The binder covers a patch of loops on an N-acetylmuramoyl-L-alanine amidase from Bacillota, a surface that mixes tyrosine, proline and isoleucine side chains with polar groups. Every structure and outcome here is computed, and none has been tested in an experiment.

Target sequence: MTVELLPVNPYSRPGIPLEQVNGIVIHYVGNPGTTAAQNHSYFENLAQTGETYASSHFLVGLEGEIIQNVPLDEIAYCSNQRNEDTISIECCHPDDSGAFNQATYDSLVQLTRWLMEAYDLDTDQVIRHYDVTGKICPKSFVENPEEWEQFLKDLEQ

Starting binder, 64 residues: QRKLMTKEKAKKHLEKFKKMGKKEQRKFFLKIINEYQPDDNDDDPKSKEVFREVIDEMFDIMYQ

Backbone model:
């Protein structure tokens, strides 16, 4: 895991404390074939462009590499009304299906389990962006509910 | 549903924001983003500009 903290800025890292962690929200980046480093650069460039308000605590890349963008005691802009009480993970995916390859999936499971232990969370507190707003995110876990259910089972092991 | 940020609403929010302590300002800032953040495909360009302007000013106030 590499820690590459974003500069404090209004668009991707507001520097606002995350005072409580009640869940973990799983996302996909929605840009097929992009790497963790490329998505990190996108969040960093928002400080200059001001194009939107977006960031995640973690990125999980196509080779299972993990980048931490935001300290765990600060808010990220990933999960709408749940930003105030959740940790967010954005996962890279190779194609338009949004399916995670094995390296990304394995790292996602390990990272999520580590966070669940750190914050004393149960699997029912691990949710999709879909569960917060109805956005189709992460696409494969929404369109294939059995893959989401298998992910939750893998967190228990 | 997201709300549209108008110049009148932005002015009212900013006036309330300036009277808050720092901890309350942080919570209010997040509330405004959650309620008003524009969608790329749906939102009025004037509302997007007003939203960005009020958020920029709130951010400057929080970090002065």
């Amino acid at each position: 895991m590499t820690v590459e903290l974003l500069p404090v800025n209004p668009y991707s890292r507001p520097g606002i404390p995350l005072e409580q962690v009640n869940g973990i929200v799983i996302h996909y980046v929605g840009n097929p074939g992009t790497t963790a480093a490329q998505n990190h650069s996108y969040f960093e460039n928002l400080a200059q462009t001001g194009e939107t308000y977006a960031s995640s605590h973690f990125l999980v890349g196509l080779e299972g590499e993990i980048i931490q963008n935001v300290p765990l005691d600060e808010i990220a802009y990933c999960s709408n009304q749940r930003n105030e009480d959740t940790i967010s993970i954005e996962c890279c995916h190779p194609d338009d299906s949004g399916a995670f390859n094995q390296a990304t999936y394995d790292s996602l499971v390990q990272l999520t389990r580590w966070l669940m232990e750190a914050y004393d969370l149960d699997t029912d507190q691990v949710i999709r962006h879909y569960d917060v707003t109805g956005k189709i995110c992460p696409k494969s876990f929404v369109e294939n509910p059995e893959e989401w259910e298998q992910f939750l089972k893998d967190l228990e092991q | 549903q997201r709300k549209l940020m108008t110049k009148e609403k932005a002015k009212k929010h900013l006036e309330k924001f300036k009277k808050m302590g720092k901890k309350e300002q942080r919570k209010f800032f997040l509330k405004i983003i959650n309620e008003y953040q524009p969608d790329d495909n749906d939102d009025d360009p004037k509302s997007k500009e007003v939203f960005r302007e009020v958020i920029d000013e709130m951010f400057d106030i929080m970090y002065q």

Each mutant is built on the current lead, the best design so far, and compared with it. Substitutions are always in the binder.

## Asn34Tyr

What does Asn34Tyr, in helix 2, do to affinity for the target? The starting binder has no reliable pose, so Asn34 has no known partners.

Nothing meaningful; predicted affinity holds steady. The pose stays uncertain, leaving no contacts to interpret, and Asn34 is kept.

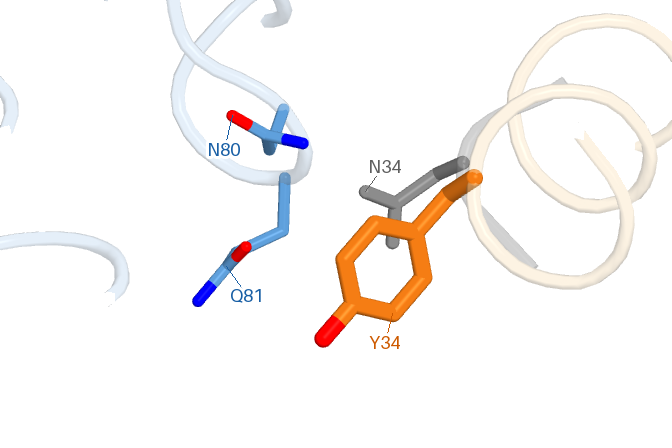
Asn34Tyr near target Asn80 and Gln81, with the old side chain gray, the new one orange and the target's residues blue. These views use one predicted model apiece and draw its polar contacts as dashes; the text goes by what most predictions agree on, which may be fewer bonds.

## Ile33Phe

Neighbouring Ile33 also lacks assignable contacts. If Ile33Phe is introduced, does binding go down?

No, predicted binding goes up. A pose emerges with Phe33 against the target's Tyr53 and Tyr77, probably because a broad aromatic ring fits their rings well. This mutant becomes the current lead.

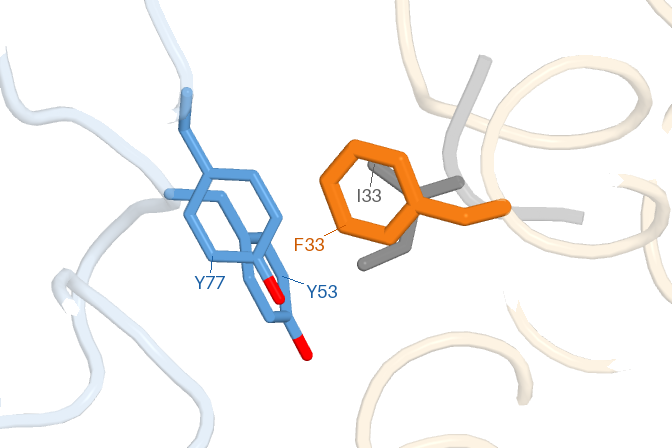
Ile33Phe with target Tyr53 and Tyr77.

## Asp56Asn

In helix 3, Asp56 hydrogen-bonds to the target's Tyr11. How does Asp56Asn alter recognition?

Modelled recognition worsens, and the pose becomes uncertain. A neutral amide may accept the tyrosine's hydrogen bond less well than a carboxylate, while adding little packing in return. Asp56 stays.

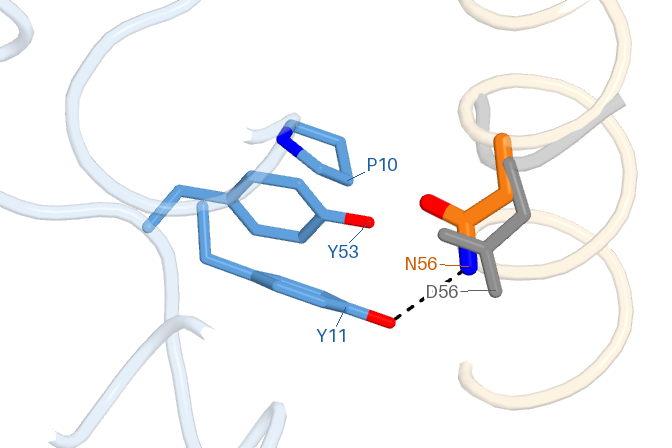
Asp56Asn near target Pro10, Tyr11 and Tyr53.

## Arg52Asn

Arg52, a turn earlier, lies against the target's Tyr11. With Arg52Asn, would the binder hold on more firmly?

No, less firmly, the prediction says. No dependable pose remains. Asparagine is probably too short to cover the ring as arginine does, and the lead is unchanged.

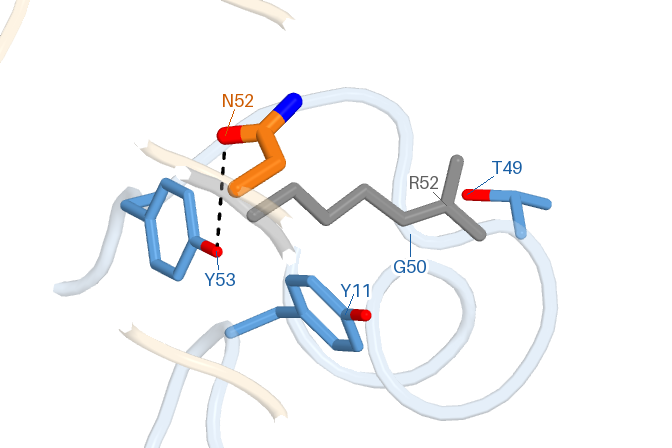
Arg52Asn near target Tyr11, Thr49, Gly50 and Tyr53.

## Phe59Pro

Phe59, in helix 3, rests on the target's Val8, Asn9, Pro10 and Pro14. What does Phe59Pro do to affinity?

It lowers predicted affinity sharply, and the binder cannot be placed reliably. Proline removes the aromatic ring and lacks the backbone NH a helix needs, so both packing and fold may suffer. It is dropped.

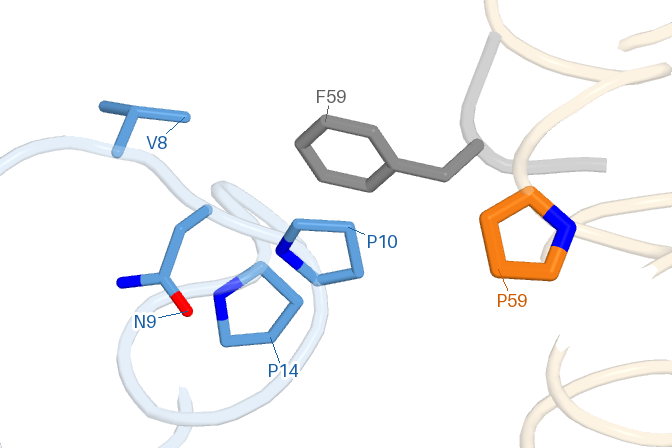
Phe59Pro with target Val8, Asn9, Pro10 and Pro14.

## Leu30Phe and Phe33Arg

In helix 2, Leu30 touches the target's Ile16 and Ile75, while Phe33 meets Tyr53 and Tyr77. Do Leu30Phe and Phe33Arg together reduce binding?

Yes, predicted binding drops steeply, with no settled pose. Crowding at 30 or a charge replacing the ring at 33 could be responsible, but the pair cannot be separated. Neither is kept.

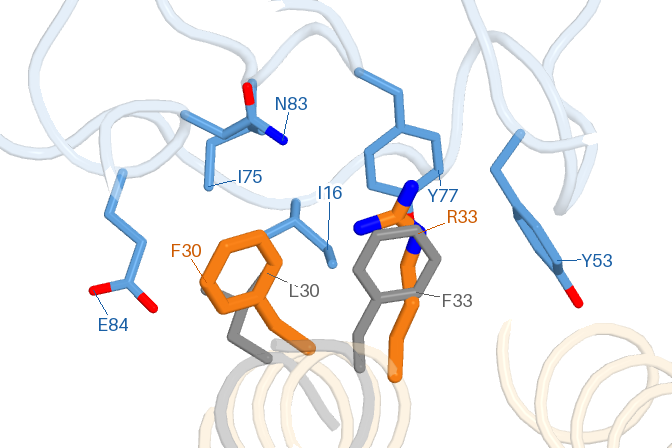
Leu30Phe and Phe33Arg near target Ile16, Tyr53, Ile75 and Tyr77.

## Leu30Arg

How does Leu30Arg, replacing the leucine that sits on the target's Ile16 and Ile75, alter recognition?

Computed recognition worsens, and the pose is again unresolved. A charged group probably sits poorly against these isoleucines, even with the target's Glu19 and Glu84 nearby. Leu30 stays.

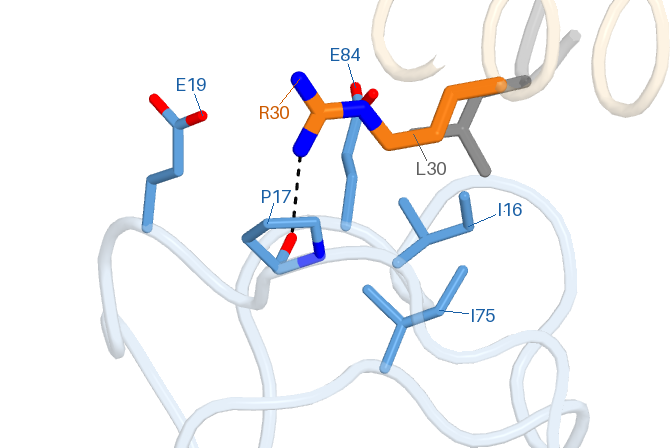
Leu30Arg near target Ile16, Glu19, Ile75 and Glu84.

## Asp56Tyr

Would Asp56Tyr, replacing the hydrogen-bond partner of the target's Tyr11, give a firmer hold?

No, the predicted hold is about as firm as before. Tyr56 leans on the target's Pro10 instead, and binder Arg52 gains contact with Tyr53. New packing may offset the lost bond, which suggests that bond is replaceable. The lead keeps Asp56.

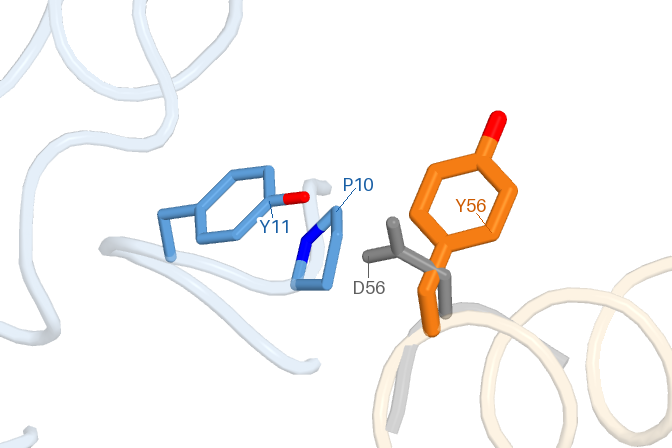
Asp56Tyr with target Pro10 and Tyr11.

## Asp56Glu and Phe59His

Asp56 bonds to the target's Tyr11, and Phe59 covers Val8, Asn9, Pro10 and Pro14. What do Asp56Glu and Phe59His together do to affinity?

They raise predicted affinity greatly. Glu56 keeps the bond to Tyr11 and also packs against it. His59 gives up Val8, retains the other contacts and hydrogen-bonds to the Pro14 backbone, while binder Leu30 gains the target's Glu84. Longer reach at 56 and a polar ring at 59 may both help, though neither is tested alone. Both enter the current lead.

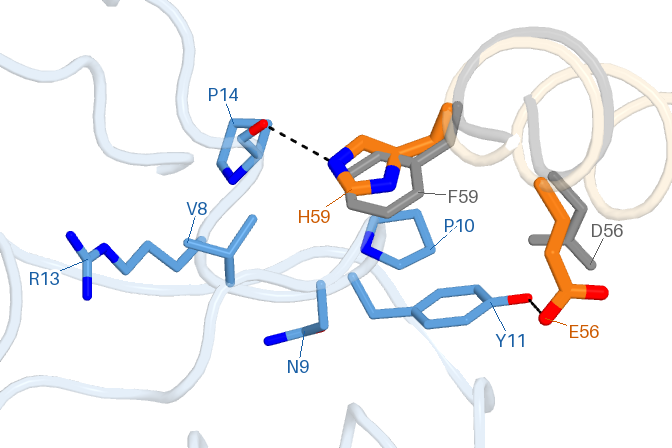
Asp56Glu and Phe59His with target Asn9, Pro10, Tyr11 and Pro14.

## Tyr63His

Near the end of helix 3, Tyr63 lies on the target's Pro14 and Gly15 and hydrogen-bonds to their backbone. Does Tyr63His weaken binding?

No, predicted binding strengthens. His63 keeps the bond to Pro14 and the packing on Gly15 but loses the rest, so the contacts do not explain the gain. Perhaps a smaller ring fits this loop more comfortably. His63 joins the current lead.

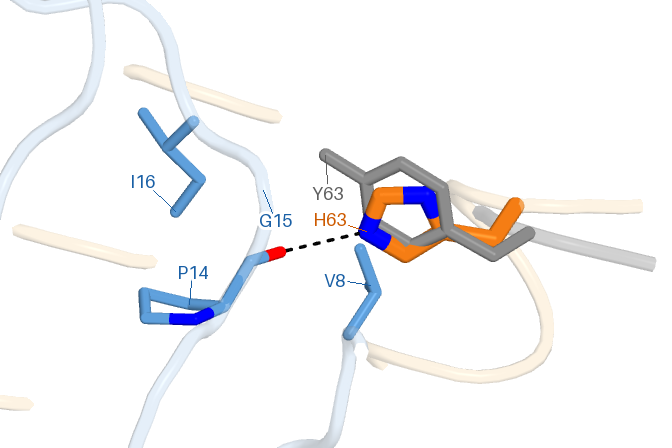
Tyr63His with target Pro14, Gly15 and Ile16.

## Lys23Arg

Lys23, in helix 2, makes no lasting contact with the target. How does Lys23Arg alter recognition?

Predicted recognition is essentially unchanged. Arg23 forms a salt bridge with the target's Glu19, but an ion pair at the rim may gain little over contact with water. Lys23 stays.

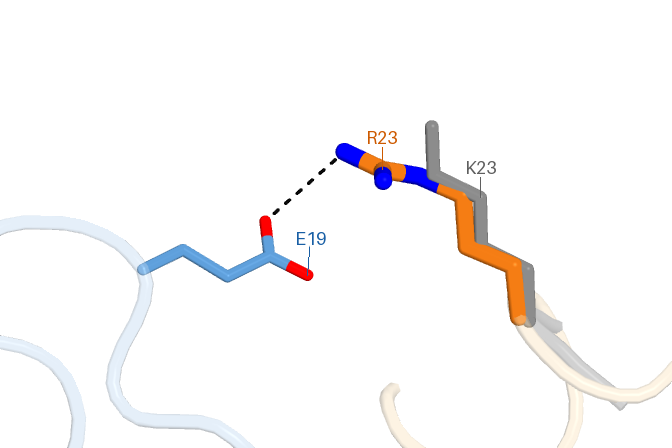
Lys23Arg with target Glu19.

## Arg26Gly and Phe33Val

Arg26, in helix 2, rests on the target's Pro17, and Phe33 on Tyr53 and Tyr77. Would Arg26Gly with Phe33Val hold more firmly?

No, the modelled hold is weaker. Gly26 only grazes Ile16, and Val33 scarcely reaches Tyr77. Binder Gln37 gains a hydrogen bond to Thr52 and packing on Tyr53, but binder Asn34 loses its bond to Glu84. The smaller residues probably leave gaps, in unknown shares, and neither is kept.

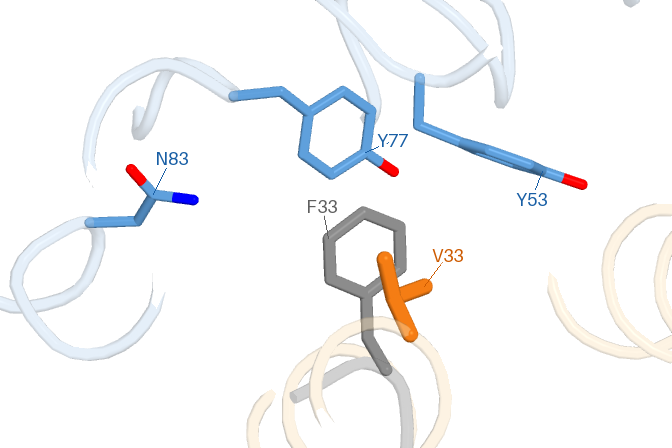
Phe33Val near target Tyr53, Tyr77 and Asn83.

## Leu30Lys and Ile55Val

Leu30 now contacts the target's Ile16 and Glu84, and Ile55, in helix 3, contacts Tyr53. What do Leu30Lys and Ile55Val do to affinity?

They lower predicted affinity. Val55 still meets Tyr53, but Lys30 merely brushes Ile16, Pro17 and Glu84. Hydrogen bonds from binder Asn34 to Glu84 and from His59 to the Pro14 backbone disappear. This echoes Leu30Arg, suggesting that positive charge suits position 30 poorly, although Val55 may contribute. The lead stands.

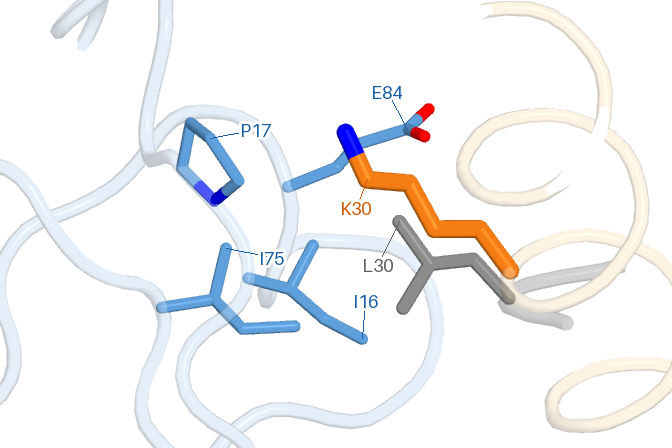
Leu30Lys near target Ile16, Pro17, Ile75 and Glu84.

## Arg26Val and Phe29Met

In helix 2, Arg26 covers the target's Pro17 and Phe29 covers Ile16. If Arg26Val and Phe29Met are introduced, does binding go down?

Yes, predicted binding falls a long way. Val26 hardly reaches Ile16, Met29 only skims Ile16 and Tyr77, and binder Glu56 loses both its bond and its packing with Tyr11. Looser packing on one helix may unseat the other. Both substitutions are discarded.

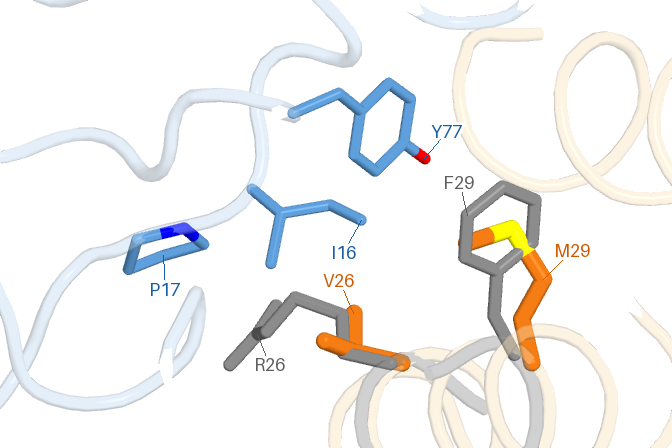
Arg26Val and Phe29Met near target Ile16, Pro17 and Tyr77.

## Phe29Asp and Gln37Leu

Phe29 sits on the target's Ile16, while Gln37, in a binder loop, lightly touches Tyr53. How do Phe29Asp and Gln37Leu alter recognition?

Predicted recognition worsens greatly, leaving no trustworthy pose. Trading a hydrophobic ring for a short acid beside Ile16 is a plausible cause, though Leu37 cannot be cleared. Neither is carried forward.

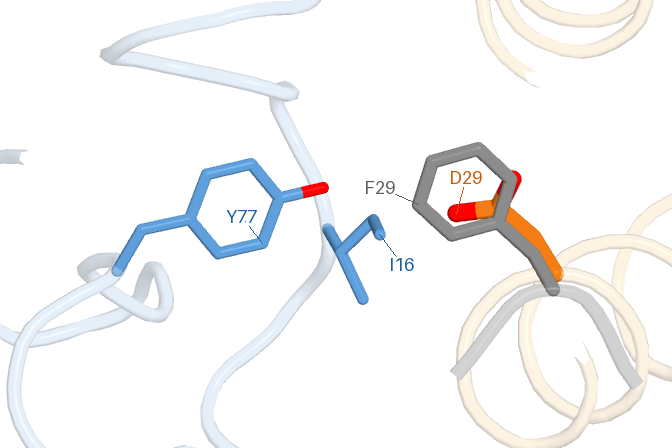
Phe29Asp near target Ile16 and Tyr77.

## Phe33His and Asn34Tyr

Phe33 lies against the target's Tyr53 and Tyr77, and Asn34 hydrogen-bonds to Glu84. With Phe33His and Asn34Tyr, would the binder hold more firmly?

No, far less firmly in the prediction. His33 still meets Tyr53 and Tyr77, while Tyr34 exchanges the Glu84 bond for packing on Gln81. The more polar ring, the lost bond or both may be costly. Asn34Tyr was neutral earlier, but in a binder with no settled pose, so the blame cannot be assigned. Neither is kept.

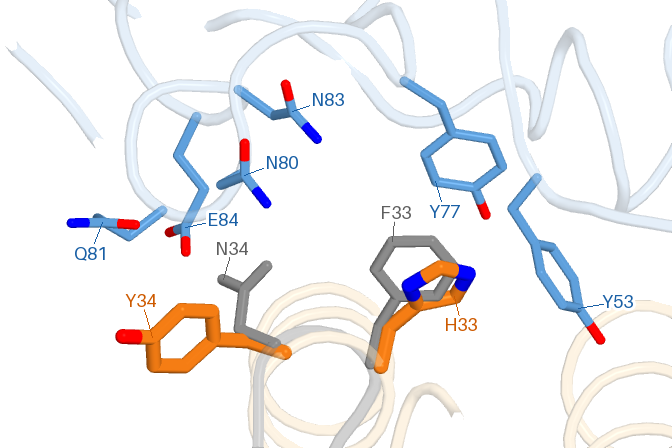
Phe33His and Asn34Tyr near target Tyr53, Tyr77, Gln81 and Glu84.

## The best design

The best design carries Ile33Phe, Asp56Glu, Phe59His and Tyr63His. It is predicted to bind far better than the starting binder, with a confidently modelled interface.

Its sequence: QRKLMTKEKAKKHLEKFKKMGKKEQRKFFLKIFNEYQPDDNDDDPKSKEVFREVIEEMHDIMHQ

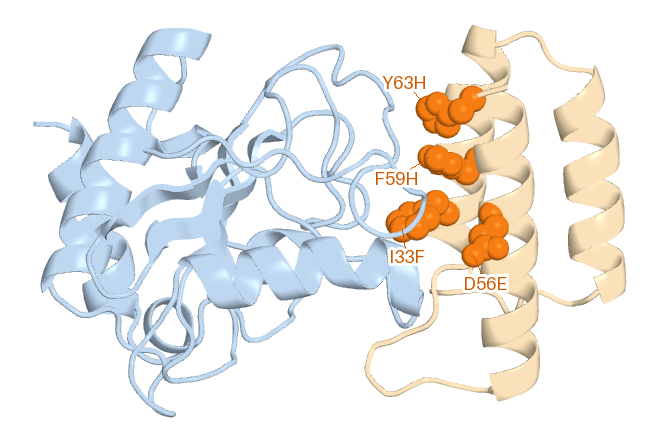
The whole final complex, with the target pale blue, the binder pale orange and the side chains that differ from the start as orange spheres.

## What this target wants

On binder helix 2, the predictions favor substantial hydrophobic side chains: Phe33 against the target's Tyr53 and Tyr77, and Phe29 and Leu30 against Ile16. Beside them, the long Arg26 covers the target's Pro17 and Asn34 hydrogen-bonds to Glu84. Positions 26, 29 and 34 are less certain, since their losses come only from paired substitutions.

On helix 3, Phe51 and Ile55 pack against the target's Tyr53. The predictions favor the long side chains of Arg52 and Glu56 at Tyr11, and histidines at 59 and 63, which combine ring packing with hydrogen bonds to the Pro14 backbone.

They argue against positive charge at 30, proline at 59 and asparagine at 52 or 56, and, more tentatively, against small or polar replacements for Phe29 and Phe33. An extra salt bridge from position 23 brings no predicted benefit.